A tyrosine on one strand of the target, a LytTR family transcriptional regulator from Cytophagia, marked the site occupied by an 82-residue helical minibinder. All structures and outcomes described here were computed, and none was measured experimentally.

Target sequence: MNSQLLANPFAQAPLLAPPSETLHRIVISYGGRQIVIPTDQLTHLEAEGNYTFLCTREGKRYLMSKTLKSYEALLDERCFVRVHKSTIVNINYLTEMGTDSDRFIKLQSGKVIAVSRRKVKDLQLVLSPFMRIV

Starting binder sequence: QMSPEEVVDLIYQVIDLIKEGKGPEKLLKFLLKLVAEEGAKIEESKLEKIFEKIEGFKDTKLKQALKKIIELAKELRKKKQQ

Computed backbone of the complex, before any changes:
Amino acid sequence: MNSQLLANPFAQAPLLAPPSETLHRIVISYGGRQIVIPTDQLTHLEAEGNYTFLCTREGKRYLMSKTLKSYEALLDERCFVRVHKSTIVNINYLTEMGTDSDRFIKLQSGKVIAVSRRKVKDLQLVLSPFMRIV
Amino acid sequence: QMSPEEVVDLIYQVIDLIKEGKGPEKLLKFLLKLVAEEGAKIEESKLEKIFEKIEGFKDTKLKQALKKIIELAKELRKKKQQ
């Protein structure tokens, strides 16, 4: 056992954590061209059956053949939270959250999205580092 | 609210997914809904280009289903012109 490691046991924790393998850009192909969408421009993702709409801050939607579950596994979980069976939101665009009888979030666009009861705790955990008043 | 250009682009995206064999029955339903809701916005010249894209399909039944859906856009456009 290395005694220096015992003196500073947290010094290796960042070195032992694998790099995040999250998507930072998504490339789509259509009409003989490719469009690159930085994931930080996505406000939310919406399921359409087994397909997924990528919804951008400009209000554009791009239909993808990957499922919402697949994107949930690929996107940065610190920013992208599944709030019900058909929607993942990017909390960087969140402006409001309802907590009592109406469980919802509101995006900067004004769009209101329901939050399922099962997902409230997950959403609150992701938001906790950004809370000013607790 | 989608712009006319966004509607055409989404139709191309759906048709391309259908060509890739990505669950054509569900995509045909989605395409029908899209055309029923937004099809009146499509300019006639763009409809012709969509039909040309559909003509490239080898599956005759799928081609005919696609044509029927896009013909709905033509009929919705005629109603809009009244």
């Amino acid at each position: 056992m290395n005694s220096q490691l015992l003196a500073n046991p947290f010094a290796q924790a960042p070195l032992l954590a694998p790099p995040s393998e999250t998507l930072h850009r998504i490339v789509i192909s259509y009409g003989g061209r490719q469009i690159v969408i930085p994931t930080d421009q996505l406000t939310h993702l919406e399921a359409e059956g087994n397909y997924t709409f990528l919804c951008t801050r400009e209000g554009k939607r791009y239909l993808m053949s990957k499922t919402l579950k697949s994107y949930e596994a690929l996107l940065d979980e610190r920013c992208f939270v599944r709030v019900h069976k058909s929607t993942i939101v990017n909390i960087n665009y969140l402006t409001e959250m309802g907590t009592d009888s109406d469980r919802f979030i509101k995006l900067q666009s004004g769009k209101v999205i329901a939050v399922s009861r099962r997902k409230v705790k997950d959403l609150q955990l992701v938001l906790s580092p950004f809370m000013r008043i607790v | 609210q989608m712009s006319p250009e966004e509607v055409v682009d989404l139709i191309y995206q759906v048709i391309d997914l259908i060509k890739e064999g990505k669950g054509p029955e569900k995509l045909l339903k989605f395409l029908l809904k899209l055309v029923a809701e937004e099809g009146a916005k499509i300019e006639e010249s763009k409809l012709e280009k969509i039909f040309e894209k559909i003509e490239g399909f080898k599956d005759t039944k799928l081609k005919q289903a696609l044509k029927k859906i896009i013909e709905l856009a033509k009929e919705l456009r005629k109603k809009k012109q009244q």

That tyrosine, Tyr51, met the binder's second helix and the loop before it, while the first helix lay against target Tyr30, Phe53 and Leu63. Each mutant was compared with the best design up to that point, termed the parent sequence.

With Q13L, the mutant was predicted to bind less well than the parent sequence. Binder Gln13, in helix 1, had rested against target Tyr30 and hydrogen-bonded to the backbone of target Leu63. A leucine side chain cannot form that bond, which may explain why no reliable binding mode emerged.

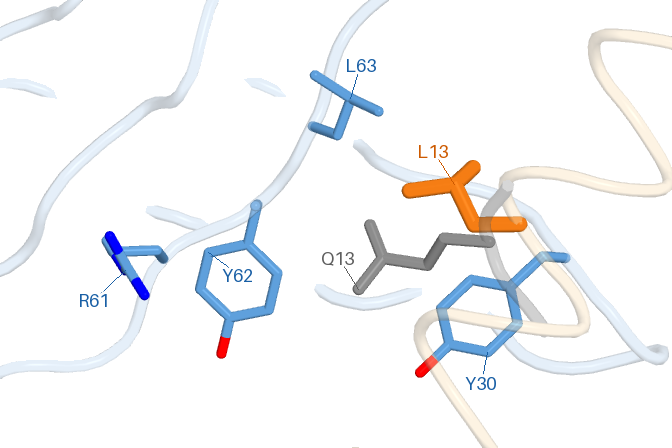
Q13L is shown near target Tyr30 and Leu63, with the old side chain gray, the new one orange and target residues blue. These views use one predicted model apiece and draw its polar contacts as dashes; some don't hold up in repeat predictions, and the text doesn't count them.

Following F30M in helix 2, the modelled complex was less stable. Binder Phe30 had contacted target Glu48 and Phe53, whereas the mutant could not be placed with confidence. A flat ring may suit this patch better than a flexible chain.

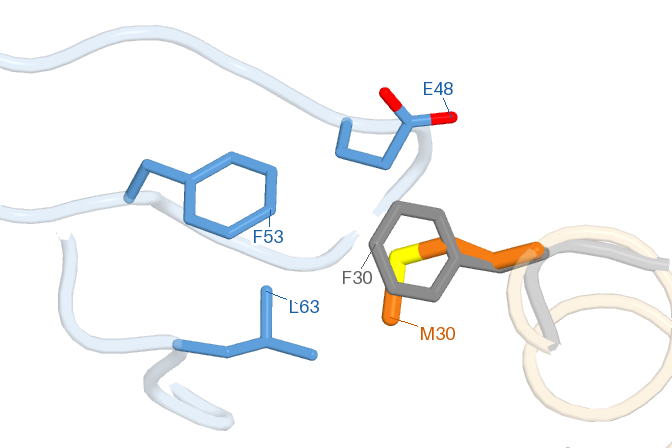
F30M is overlaid on the parent pose beside target Glu48 and Phe53.

Once L10W and Q13M were introduced into helix 1, predicted binding weakened. Binder Leu10 had packed against target Phe53, and the mutant's position was uncertain. Either the bulky indole or the loss of the Gln13 amide could have been responsible.

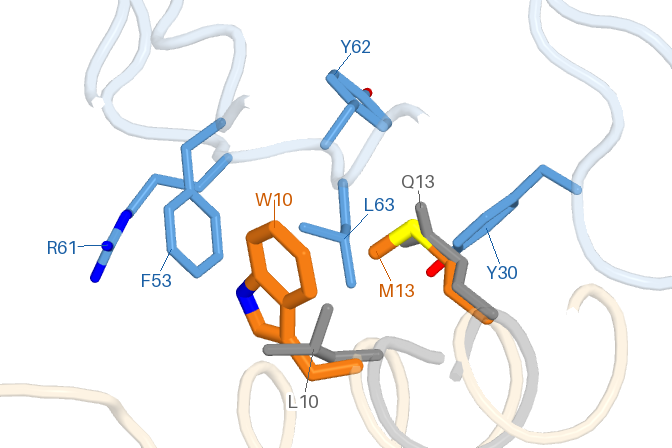
L10W and Q13M are shown with target Tyr30, Phe53 and Leu63.

Carrying G23H, F30Y and Q81N, the binder was expected to attach more firmly. In the loop, His23 made no persistent contact where Gly23 had formed a backbone hydrogen bond to target Tyr51. The new binder Tyr30 kept a ring against target Glu48, and position 81, in helix 4, had no lasting contact before or after. The pose shifted, adding a salt bridge from binder Asp9 to target Lys60 and a hydrogen bond from binder Gln13 to the backbone of target Arg61. No single substitution could be credited, and all three entered the parent sequence.

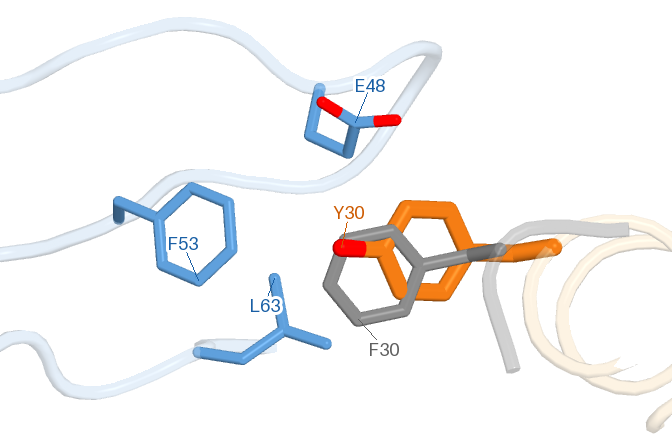
F30Y is shown with target Glu48 and Phe53.

For L10E and Q13Y, the prediction was greatly weakened binding, with no dependable pose. Glutamate put a charge where leucine had met the nonpolar ring of target Phe53, and tyrosine replaced the amide that bonded to the target backbone at Arg61 and Leu63. Both were plausible liabilities.

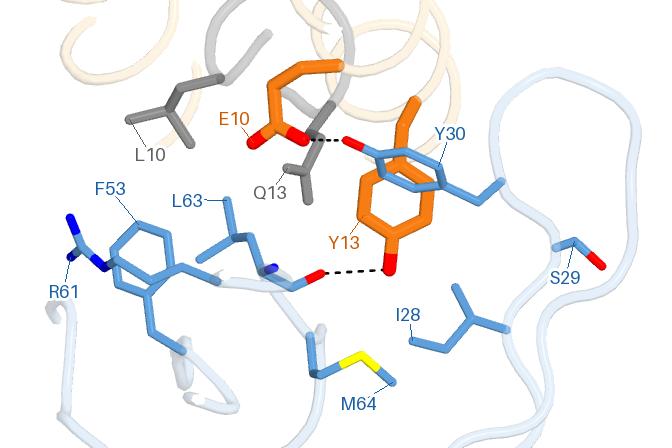
L10E and Q13Y are shown with target Tyr30, Phe53, Arg61 and Leu63.

With L27G in helix 2, the mutant far outperformed the parent sequence in predicted binding and replaced it. Binder Leu27 had packed against target Tyr51, which glycine only grazed. However, binder Lys26 now reached target Asn50, and binder Tyr30 reached target Tyr51. Removing the side chain probably let the helix settle closer.

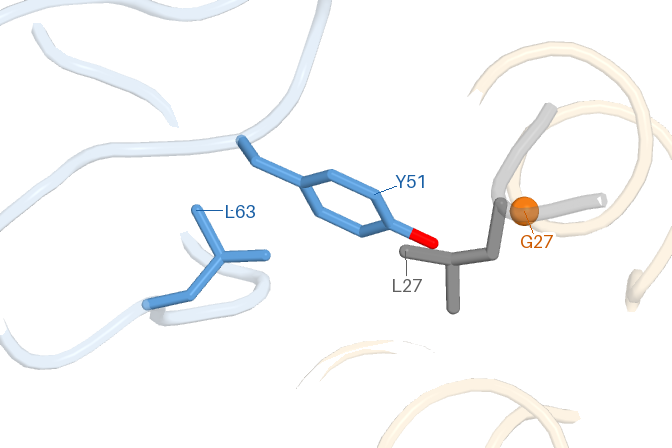
L27G is shown with target Tyr51 and Leu63.

Following L17N in helix 1, the computed complex was about equally stable. Binder Leu17 had contacted target Tyr51 and Leu63; asparagine kept the former contact and hydrogen-bonded to the backbone of the latter. The bond may have offset the lost packing, and the parent sequence retained leucine.

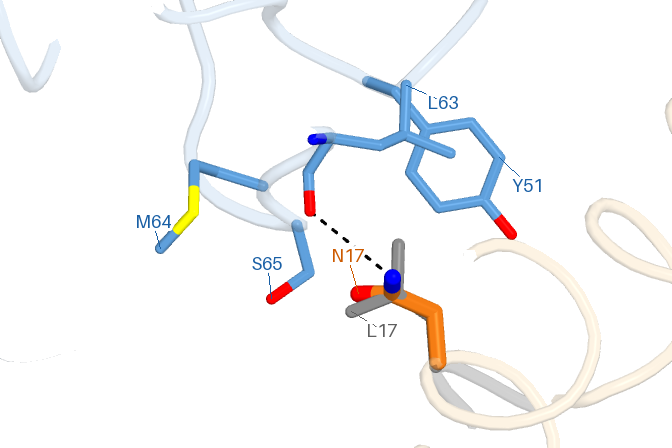
L17N is shown with target Tyr51 and Leu63.

Once L10Y, Q13N and E20D were introduced into helix 1, predicted binding became much weaker, and the pose was unresolved. Binder Leu10 had contacted target Phe53 and Leu63, while Glu20 had only brushed target Ser29. Crowding at position 10 or a shorter reach from position 13 to the target backbone seemed the likelier causes.

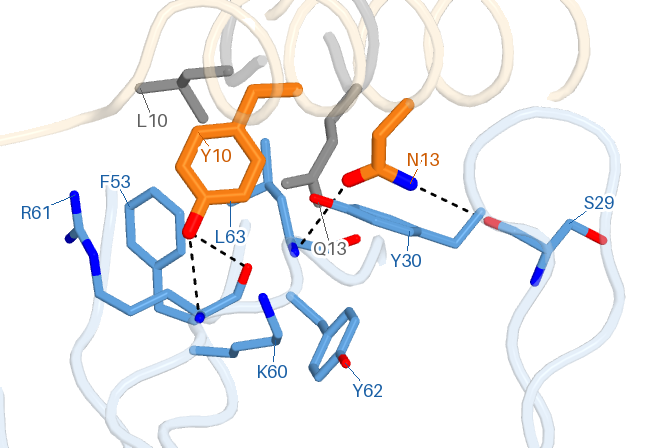
L10Y and Q13N are shown with target Phe53, Arg61 and Leu63.

Carrying L10F, Q13M and L17I, the binder was expected to attach far less firmly, and no trustworthy complex was obtained. Methionine could not reproduce the hydrogen bonds of binder Gln13. The other substitutions stayed hydrophobic but altered the shapes that had fitted target Tyr51, Phe53 and Leu63. Their separate effects were unknown.

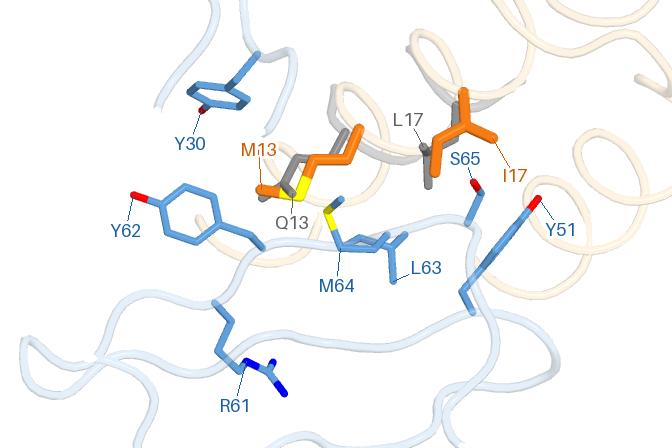
Q13M and L17I are shown with target Tyr30, Tyr51 and Leu63.

For D9W, G27V and Y30S, binding was computed to be greatly weakened, leaving the binder's placement in doubt. Tryptophan removed the helix 1 carboxylate that had engaged target Tyr30 and Lys60. Valine restored bulk beside target Tyr51, and serine removed the binder ring lying on target Glu48 and Tyr51. Any of these could have contributed.

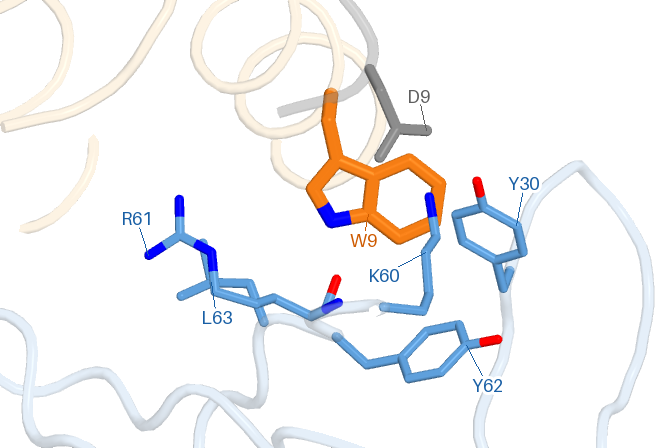
D9W is overlaid on the parent pose beside target Tyr30 and Lys60.

Against the mutant with L17V and G27A, the parent sequence remained by far the better predicted binder. No well-defined pose was found. Valine may have fallen short of target Tyr51 and Leu63, or even a methyl group at binder position 27 may have crowded Tyr51.

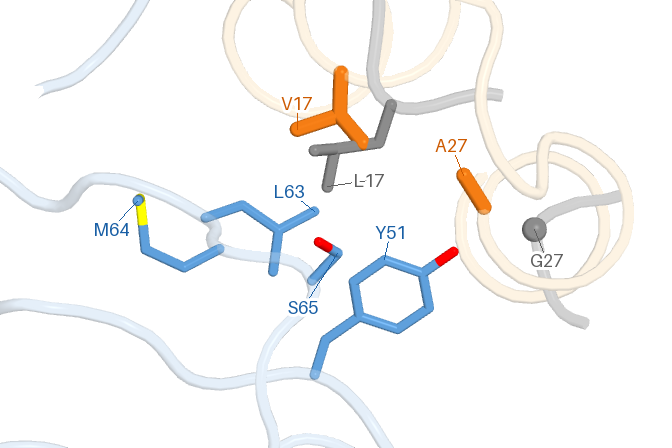
L17V and G27A are shown with target Tyr51 and Leu63.

Following Q13N alone, the modelled complex was much less stable. Asparagine contacted target Tyr30 and Leu63 and kept the hydrogen bond to the Leu63 backbone, but lost that to Arg61. Binder Tyr30 also exchanged its contact with target Tyr51 for one with Leu63. The extra methylene of glutamine was apparently needed for the amide to bridge Arg61 and Leu63.

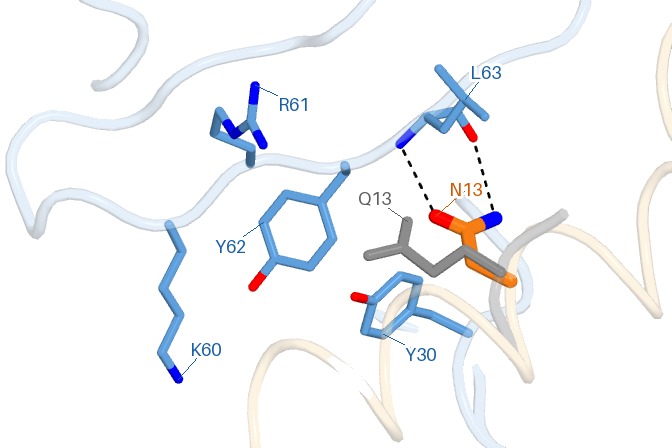
Q13N is shown with target Tyr30, Arg61 and Leu63.

Once Y30R was introduced, the binder's predicted affinity fell steeply. Arginine formed a salt bridge with target Glu48 and touched Gly49, while binder Leu31 and Leu34 gained contacts with target Tyr51 and Glu48, respectively. These gains apparently could not compensate for losing the ring's packing and the contact between binder Lys26 and target Asn50.

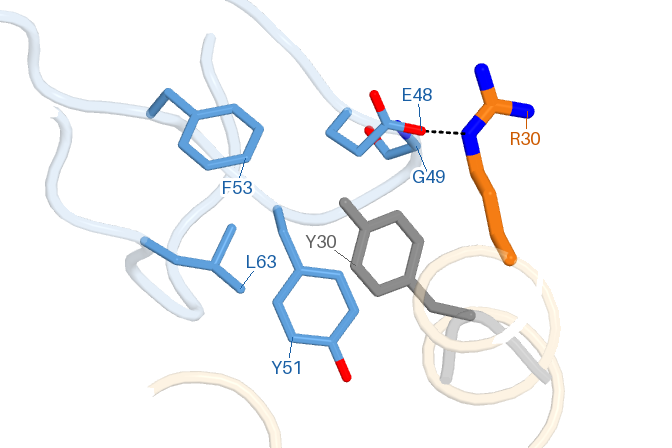
Y30R is shown with target Glu48, Gly49 and Tyr51.

Carrying K26V in helix 2, the binder was expected to hold the target far less firmly. Valine contacted target Tyr51 instead of Asn50. Binder Tyr30 lost its contact with target Tyr51, and binder Gln13 its bond to target Arg61, suggesting that the disturbance spread across the interface.

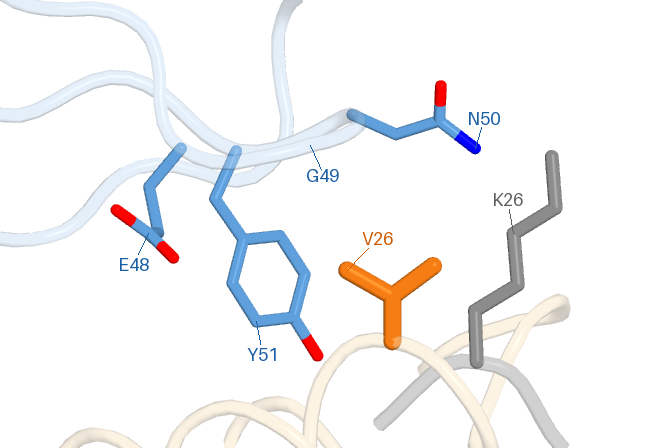
K26V is shown with target Asn50 and Tyr51.

For L10I and K26T, the prediction was greatly improved binding, and both entered the parent sequence. Binder Ile10 kept the contact with target Phe53 but not Leu63. Binder Thr26 lay against target Gly49, Asn50 and Tyr51 and hydrogen-bonded to Asn50. Elsewhere, binder Glu6 gained a salt bridge to target Arg61, and binder Lys22 engaged target Tyr51 and Ser65, although binder Tyr30 left Tyr51. Threonine resembles valine in shape, so its hydroxyl may have mattered, but neither substitution was tested alone.

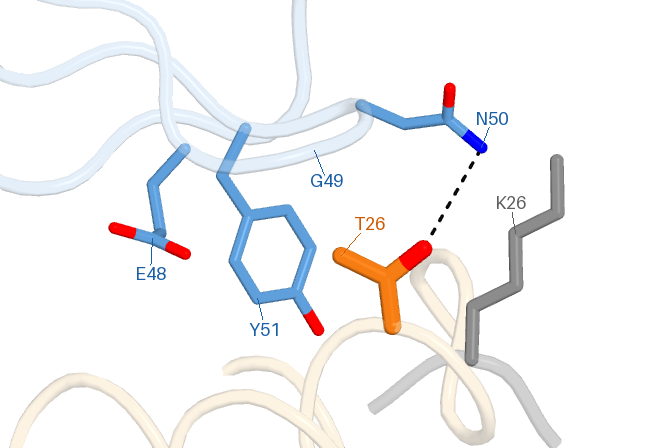
K26T is shown with target Gly49, Asn50 and Tyr51.

With M2Q, D9Y and Q13L, the mutant fell far behind the parent sequence in predicted binding. Near the binder's N terminus, Gln2 lost the marginal contact of Met2 with target Arg61. Binder Tyr9 and Leu13 still touched target Tyr30 and Leu63, respectively, but the hydrogen bonds from both positions and the salt bridge to target Lys60 disappeared. Binder Glu6, Ile10 and Leu17 also parted from target Arg61, Phe53 and Leu63, with Leu17 gaining Ser65. The polar side chains had probably held helix 1 in register.

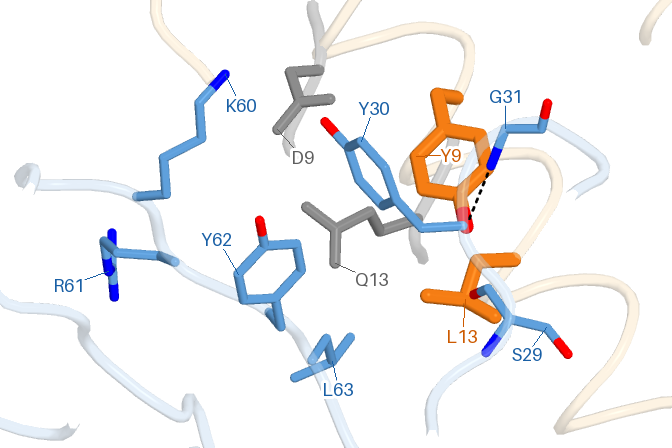
D9Y and Q13L are shown with target Tyr30, Lys60, Arg61 and Leu63.

The best design overall carried L10I, G23H, K26T, L27G, F30Y and Q81N. Its interface was modelled with confidence, and it was predicted to bind far better than the starting design.

Final binder sequence: QMSPEEVVDIIYQVIDLIKEGKHPETGLKYLLKLVAEEGAKIEESKLEKIFEKIEGFKDTKLKQALKKIIELAKELRKKKNQ

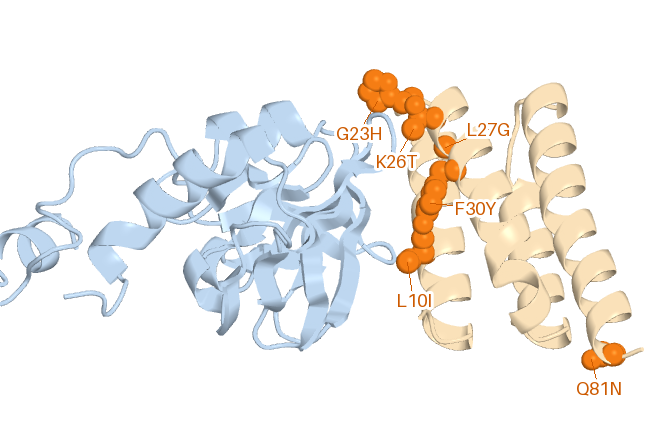
The final complex is shown with the target pale blue, the binder pale orange and side chains that differ from the start as orange spheres.

On helix 1, the predictions favored polar anchors beside moderately sized aliphatic residues. Binder Gln13 bonded to the target backbone at Arg61 and Leu63, and acidic residues at binder positions 6 and 9 paired with target Arg61 and Lys60. Binder Ile10, Val14 and Leu17 covered target Phe53, Leu63 and Tyr51, with asparagine tolerated at position 17.

Around target Tyr51, the predictions favored a close approach, with backbone hydrogen bonds from binder Lys22, His23 and Gly27 and a small polar Thr26 bonded to target Asn50. An aromatic ring at binder position 30 covered target Glu48 and Phe53, and binder Lys33 paired with Glu48. The models disfavored replacing binder Gln13, or placing leucine at position 27, valine at 26, or methionine or arginine at 30. Aromatic residues at 9 or 10, glutamate at 10 and small side chains at 27 also appeared unfavorable, although these were tested only alongside other substitutions.